Tuning a nanobody against a plant RING-type E3 ubiquitin transferase

The starting design is a nanobody set against the helices of a RING-type E3 ubiquitin transferase from Pentapetalae, possibly a single domain of that protein.

Target: MAPLLSAAEQAEQLKQDGINYFQKNRFAAAIDAYTEAITLCPNVPIYWTNRALCHRKRDDWTRVEEDCRRAIQ

Starting nanobody: EVKLVESGGGLVQPGGSLRLSCAASGSVSRILIGGWYRQTPGKQRDLVADITSDEMIDYGDSVKGRFTISRDNTKNTVYLQMNSLKPEDTAVYYCYGFVRGSRFYWGQGTQVTVSS

Predicted complex (target, then binder):
């Protein structure tokens, strides 16, 4: 195993963690995983739109809109 | 001006299938999140399905396993394949989407009727 993952590799793993949490209906955990992915790589639109879908599950349309707007960089 | 144009509804017998589509018109902008809610008279809108640009998907419990949502990015269109339809699926189906560079849009609604 490579002990030195790049920020991009770490962010992609966090995206996978977020997807797994989402599939188990653990939306707060999924949001946390996507948030950490965004912190590492803020210019990856997919991390924002996936977090937006988590907010949609919670009927938080304000945060859905915010994340979707941030995804268009 | 961006609009979401729905098509594909109609009348079908129980056990039948329909395919709905929802296309962003008048824009080159991409749908970032899109999907369907449905509403029967006197009830709140219920999630049917939605999908992100990365194809992360969610289904409402009552349709999981029978409906399939997909997207075609070259046509800026989201599709809902509805199989094994039941009378309980009768509703007005509203597509929604967040179009890049803009805001949320709702379609006009399309009637799906499953007669028994």
């Amino acid at each position: 195993m490579a002990p030195l993952l790049s920020a991009a590799e770490q962010a992609e793993q966090l995206k996978q963690d977020g997807i797994n949490y989402f599939q188990k209906n653990r939306f707060a955990a999924a949001i946390d995983a996507y948030t950490e992915a965004i912190t590492l790589c803020p210019n990856v639109p997919i991390y924002w739109t996936n977090r937006a879908l988590c907010h949609r599950k919670r009927d938080d349309w304000t945060r859905v809109e915010e994340d979707c707007r941030r995804a268009i960089q | 001006e961006v609009k979401l144009v729905e098509s594909g509804g109609g009348l079908v017998q129980p056990g039948g299938s329909l395919r709905l589509s929802c296309a962003a018109s008048g824009s080159v902008s991409r749908i970032l999140i899109g999907g369907w809610y449905r509403q029967t008279p006197g009830k709140q809108r219920d999630l049917v399905a939605d999908i992100t640009s990365d194809e992360m998907i969610d289904y409402g419990d009552s349709v999981k396993g029978r409906f399939t949502i997909s997207r075609d990015n070259t046509k800026n269109t989201v599709y809902l394949q509805m199989n094994s339809l039941k009378p309980e699926d009768t509703a007005v189906y509203y597509c929604y989407g967040f179009v890049r560079g803009s805001r949320f849009y709702w379609g006009q609604g399309t009637q799906v009727t499953v007669s028994s």

Residues are numbered sequentially along each chain, without an antibody scheme. The nanobody's CDR2 loop covers target F22, N50 and L53 and forms salt bridges to target K15, R56 and K57. CDR1 touches target T49, A52 and C68, while CDR3 lies along the target from W61 to I72. Framework residues Y37 and L47 meet target W61 and R56, respectively.

All structures and binding effects here are computed, and would need confirming by experiment. Each candidate makes its swaps in the nanobody, starting from the best design so far, and is compared with that design.

1. What happens with L32→M and I33→M in CDR1? The candidate is predicted to bind worse. L32 rests against target T49, and I33 against target A52 and C68. Flexible methionines may fill this patch less snugly than branched side chains, but the candidate's placement is too uncertain to tell.

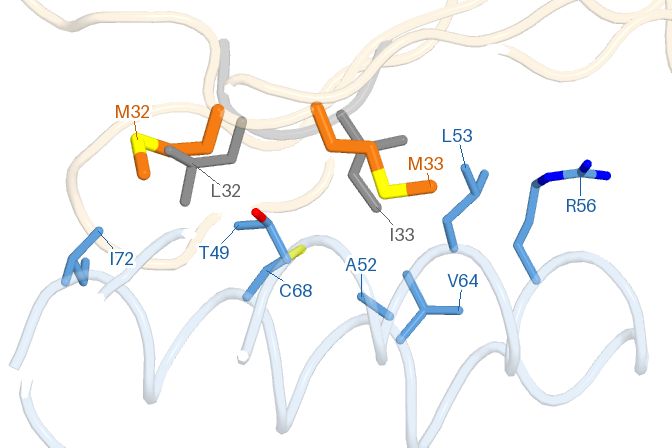
L32→M and I33→M near target T49, A52 and C68, with old side chains gray, new ones orange and target residues blue. In every panel, a dashed line is a polar contact in that particular model; the text follows the consensus of the predictions, so the two can differ.

2. How do R100→I and F104→M fare in CDR3? They come out behind in the prediction. R100 touches target I72, and the F104 ring covers target W61, V64 and E65. The swaps remove a charge and an aromatic ring, and with no reliable binding position, neither can be singled out.

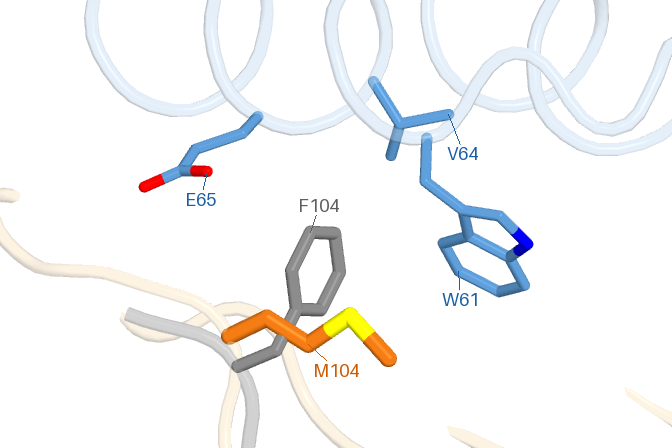
F104→M beside target W61, V64 and E65.

3. What about M56→N in CDR2 with G101→Y in CDR3? Predicted affinity decreases sharply. M56 nestles among target F22, N50 and L53, a largely oily site that may suit short, polar asparagine poorly. G101 only grazes target I72, and tyrosine adds considerable bulk there. The new contacts are unresolved.

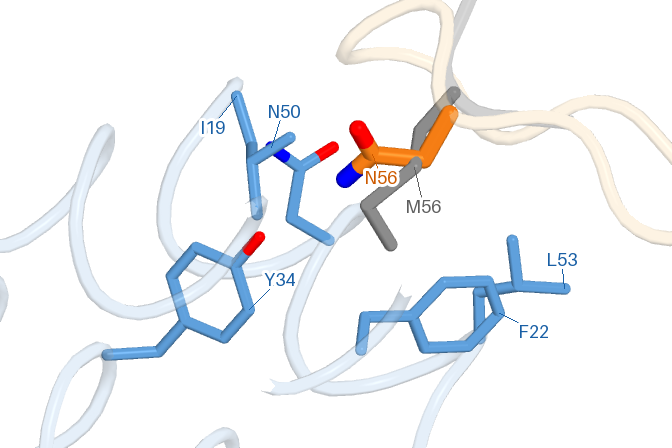
M56→N, overlaid on the earlier design's pose, with target F22, N50 and L53.

4. Do I33→L and F104→Y make a difference? The pair is computed to be strongly unfavorable. Leucine shifts the branch point of a side chain facing target A52 and C68, and tyrosine adds a hydroxyl to the ring by target W61. These are modest chemical changes, yet the nanobody finds no dependable position.

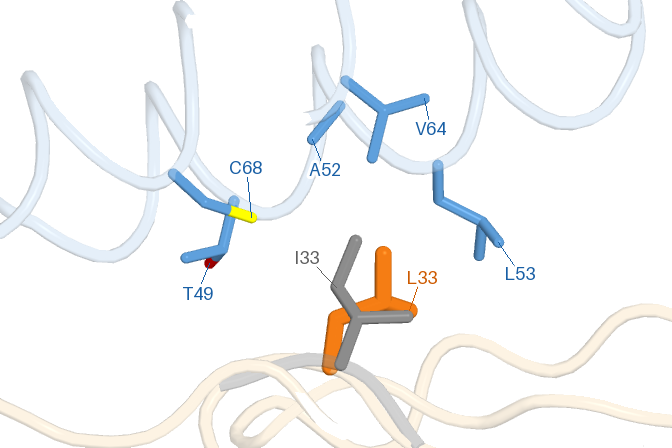
I33→L near target A52, V64 and C68.

5. Where do F98→P and F104→L lead? This candidate is predicted to bind worse. F98 lies across target E65, C68 and R69, next to the patch F104 covers. Both rings disappear, and proline also constrains the backbone, possibly reshaping CDR3, though the modelled complex is too doubtful to show it.

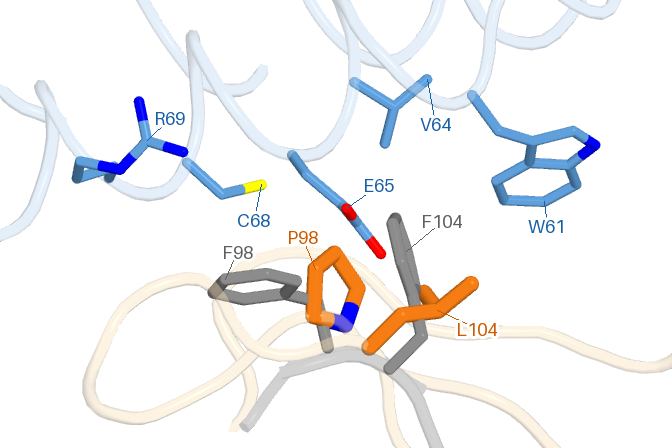
F98→P and F104→L along target W61, E65, C68 and R69.

6. What comes of D58→S with F104→I? The combination is predicted to be deleterious. D58 touches target F22 and pairs its charge with target R56 and K57, whereas serine is neutral. Isoleucine offers target W61 a smaller surface than phenylalanine does. Lacking a trustworthy pose, the result says little about either swap alone.

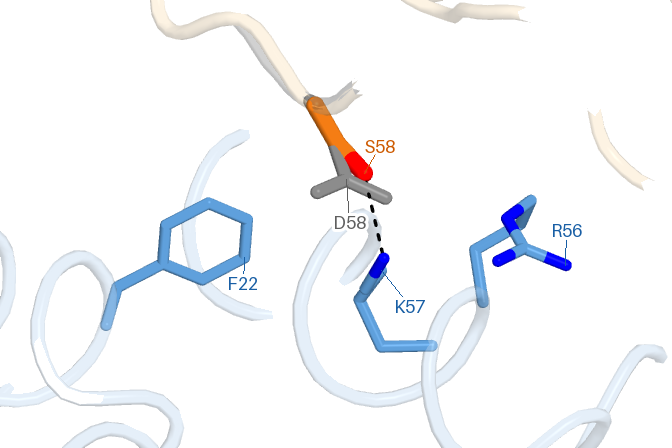
D58→S beside target F22, R56 and K57.

7. How does CDR1 respond to L32→S and I33→V? The prediction puts this candidate far behind. Both side chains shrink, and one turns polar. That plausibly leaves the surface around target T49, A52 and C68 less well covered, although no clear arrangement emerges to confirm it.

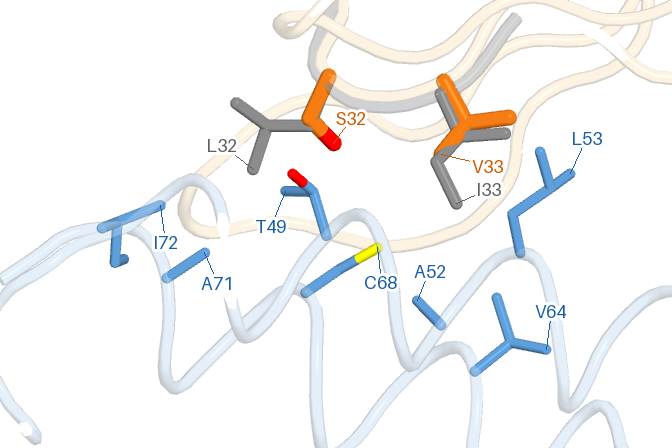
L32→S and I33→V, overlaid on the earlier design's pose, near target T49, A52 and C68.

8. And L32→T together with F98→I? Predicted affinity decreases. Threonine offers target T49 less hydrocarbon than leucine does, and isoleucine lacks the flat face that F98 presents to target E65, C68 and R69. Lost coverage is a possible cause, but the new geometry is uncertain.

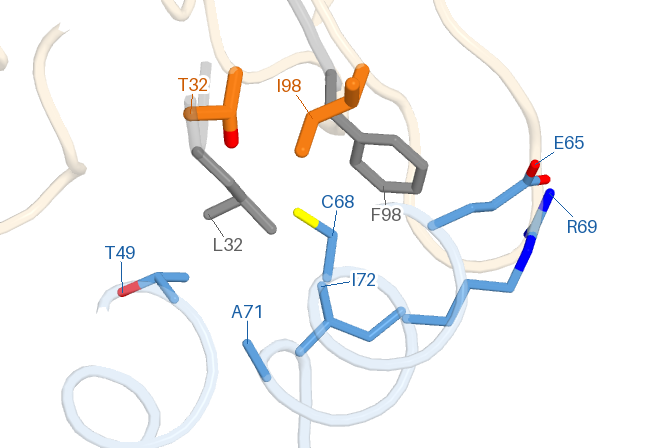
L32→T and F98→I, overlaid on the earlier design's pose, with target T49, E65, C68 and R69.

9. What do the aromatic swaps Y96→F and F104→W do? They are predicted to be strongly deleterious. Both original rings lean on target W61. One loses its hydroxyl and the other grows, and the nanobody no longer settles convincingly. Aromatic character alone does not seem to be enough here.

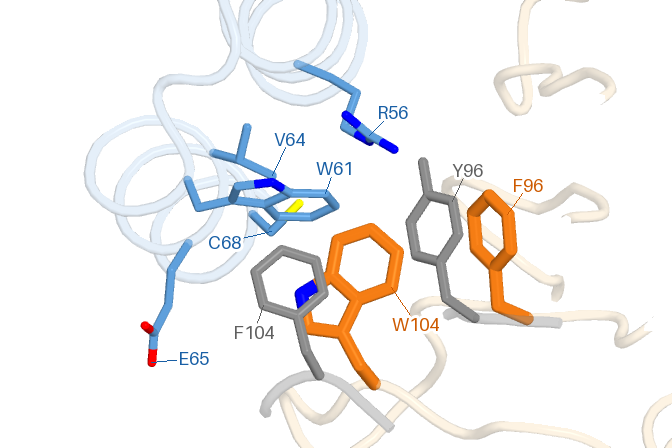
Y96→F and F104→W around target R56, W61 and V64.

10. How about D50→N with G101→I? The candidate is predicted to bind much worse. D50 forms a salt bridge with target R56, which asparagine cannot do despite its similar shape. Isoleucine may also stiffen CDR3 near target I72. The pose is unreliable, so both explanations remain open.

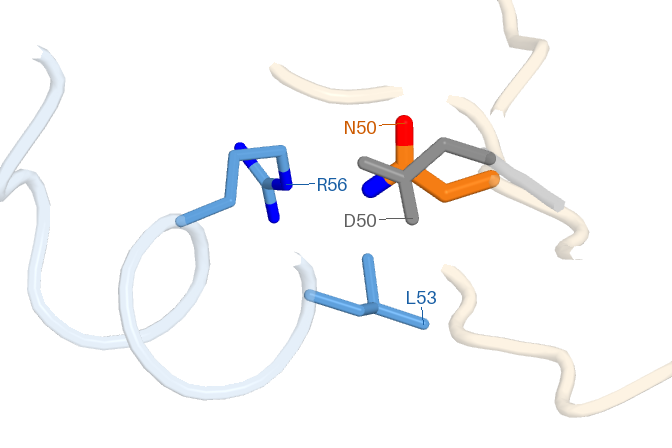
D50→N beside target L53 and R56.

11. What follows from Y96→N and F98→L? Predicted affinity decreases steeply. The swaps remove the ring against target W61 and the ring across target E65, C68 and R69. Smaller replacements probably cover this helix less fully, though where they would sit is unclear.

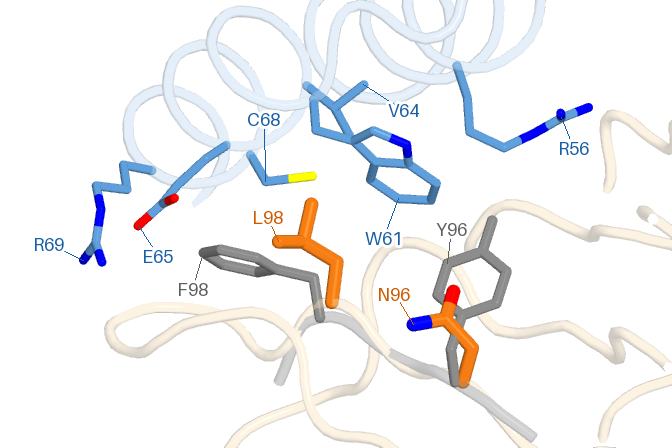
Y96→N and F98→L, overlaid on the earlier design's pose, along target W61, E65, C68 and R69.

12. Does pairing I33→V with D50→H matter? The pair comes out far behind in the prediction, with no well-defined docking. Valine shortens the reach toward target A52 and C68, and histidine offers target R56 no negative charge. Each position has featured in other large setbacks, so either could contribute.

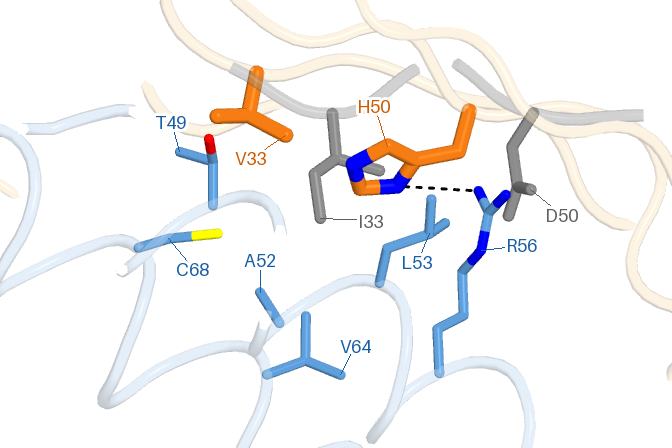
I33→V and D50→H near target A52, R56 and C68.

13. What is the effect of D50→A and Y96→G? It is computed to be very unfavorable. Alanine gives up the salt bridge to target R56, and glycine leaves no side chain for target W61. Losing both could unseat the nanobody, which fits its poorly determined position.

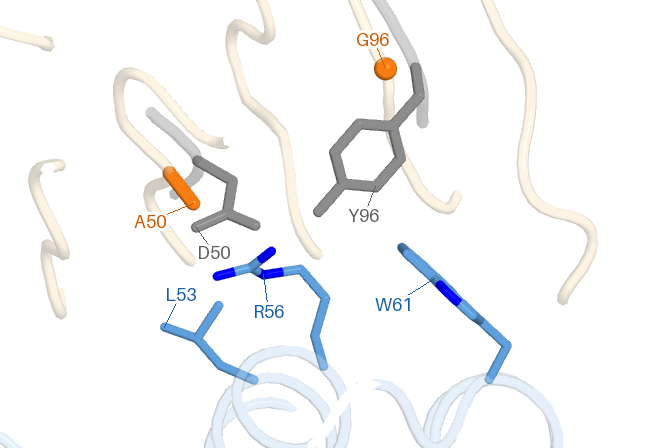
D50→A and Y96→G with target L53, R56 and W61.

14. How does CDR2 take T52→V and D58→S? Predicted affinity increases greatly, and this becomes the best design so far. V52 gives up threonine's hydrogen bond to target N50, keeps contact with target L53 and adds target T49. S58 leaves target F22 and trades the salt bridges to target R56 and K57 for hydrogen bonds. Binder I33 and D50 gain target L53, and binder E55 gains target I19. Meanwhile, binder I33 leaves target A52 and C68, and binder D54 loses its bridge to target K15. Valine may suit the oily surface of target L53 better than threonine, but neither swap is tested alone.

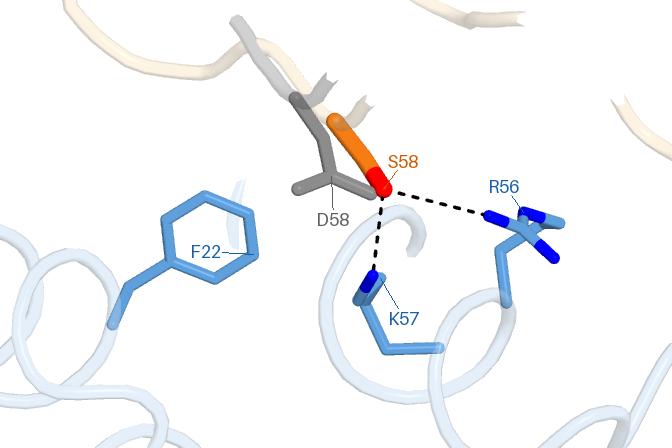
D58→S facing target F22, R56 and K57.

15. With those swaps in place, what do Y96→F and R103→M do? The candidate is predicted to bind far worse, and its placement is doubtful. Y96 adjoins target W61, while R103 only brushes target R69. This second setback involving Y96→F suggests that the hydroxyl matters, though each came with another swap.

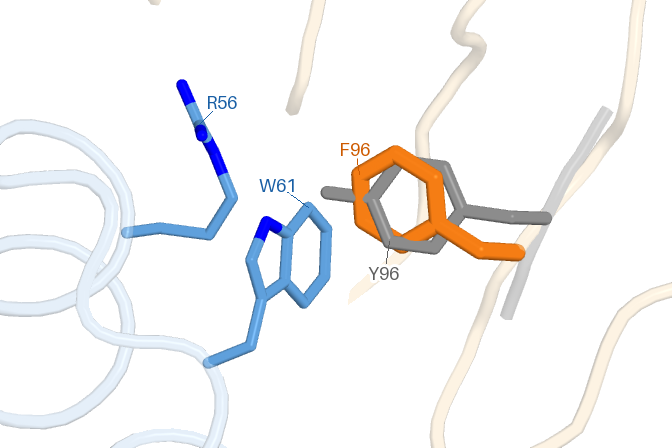
Y96→F beside target R56 and W61.

16. What about E55→K and Y59→R in CDR2? They are predicted to be strongly deleterious. K55 keeps glutamate's contact with target I19 and its backbone hydrogen bond to target Q23. R59 loses tyrosine's faint touch on target K57, and binder D50 slips off target L53. These small changes hardly explain the drop, but added positive charge near target R56 and K57 might.

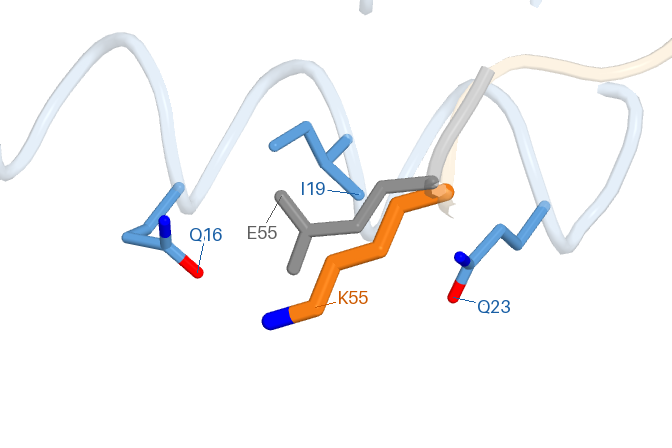
E55→K near target Q16, I19 and Q23.

17. How do V28→T and F104→I fare? They come out ahead in the prediction and are carried forward. Position 28 has no lasting target contact before or after. I104 keeps target W61 but releases target V64 and E65. Binder F98 loses target R69, and binder S102 loses its backbone hydrogen bond to that residue. In exchange, binder L32 reaches target C68 and binder I33 regains target A52 and C68, suggesting that CDR1 settles closer. Candidate 6 fell behind with D58→S and F104→I but without T52→V or V28→T, so context appears to matter.

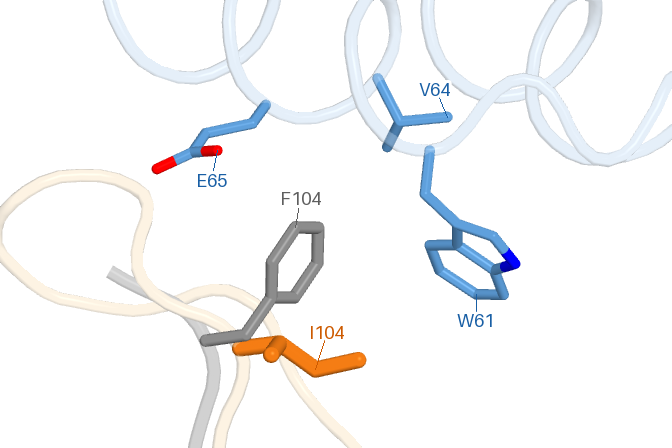
F104→I with target W61, V64 and E65.

18. What happens with Y96→W and S102→G? Predicted affinity decreases sharply. W96 spreads from target W61 to target R56 and V64, and G102 exchanges serine's contacts with target C68 and R69 for a backbone hydrogen bond to the latter. Binder S58 gains target F22, and binder F98 gains target R69 and I72. However, binder L32 leaves target C68 and I72, and binder E55 loses its hydrogen bond to target Q23. The larger ring or more flexible loop may shift the whole fit.

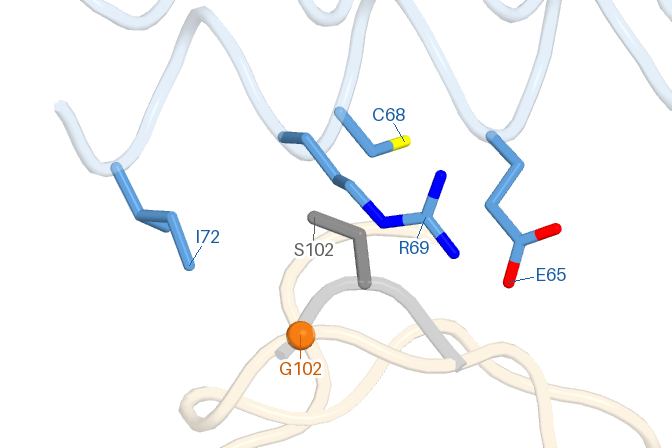
S102→G near target C68, R69 and I72.

19. Where do S29→Y and R100→G leave the design? The pair is computed to be favorable and is kept. Neither original residue holds a steady target contact at this stage. Y29 makes none either, and G100 just grazes target I72. Binder D50 loses close packing with target R56 but retains the salt bridge. The contacts do not explain the gain, which might reflect loop shape or reduced positive charge.

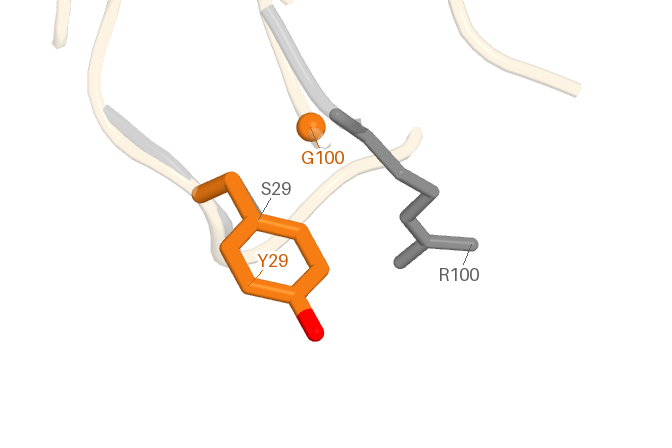
S29→Y and R100→G, with no target residue close enough to be drawn.

Candidate 19 is the best overall, carrying V28→T, S29→Y, T52→V, D58→S, R100→G and F104→I. It is predicted to bind far better than the start, and its interface is modelled with confidence.

Final nanobody: EVKLVESGGGLVQPGGSLRLSCAASGSTYRILIGGWYRQTPGKQRDLVADIVSDEMISYGDSVKGRFTISRDNTKNTVYLQMNSLKPEDTAVYYCYGFVGGSRIYWGQGTQVTVSS

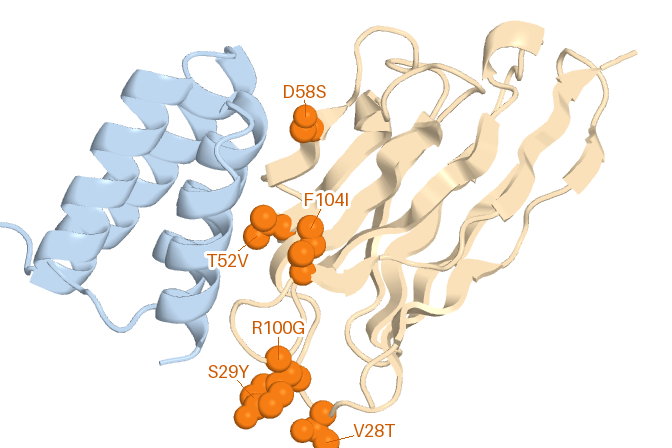
The whole final complex, with the target pale blue, the nanobody pale orange and side chains that differ from the start as orange spheres.

What does this target want from a binder? The predictions favor broad hydrophobic cover of its helices. Binder L32, I33 and V52 supply branched side chains for the surface formed by target T49, A52, L53, C68 and I72, and binder M56 reaches among target I19, F22, Y34, N50 and L53. Target W61 is surrounded by binder Y37, Y96, F98 and I104, with the smaller residue at 104 favored only alongside the other retained swaps. At the polar edge, the predictions favor an acid at binder position 50 for target R56, while serine at 58 can hydrogen-bond to target R56 and K57.

Because every swap came with a partner, the cautions are tentative. The predictions argue against replacing binder L32, I33, Y96 or F98, even with close relatives. They also disfavor removing the charge of binder D50, making position 56 short and polar, putting bulk at position 101 or adding positive charge to CDR2.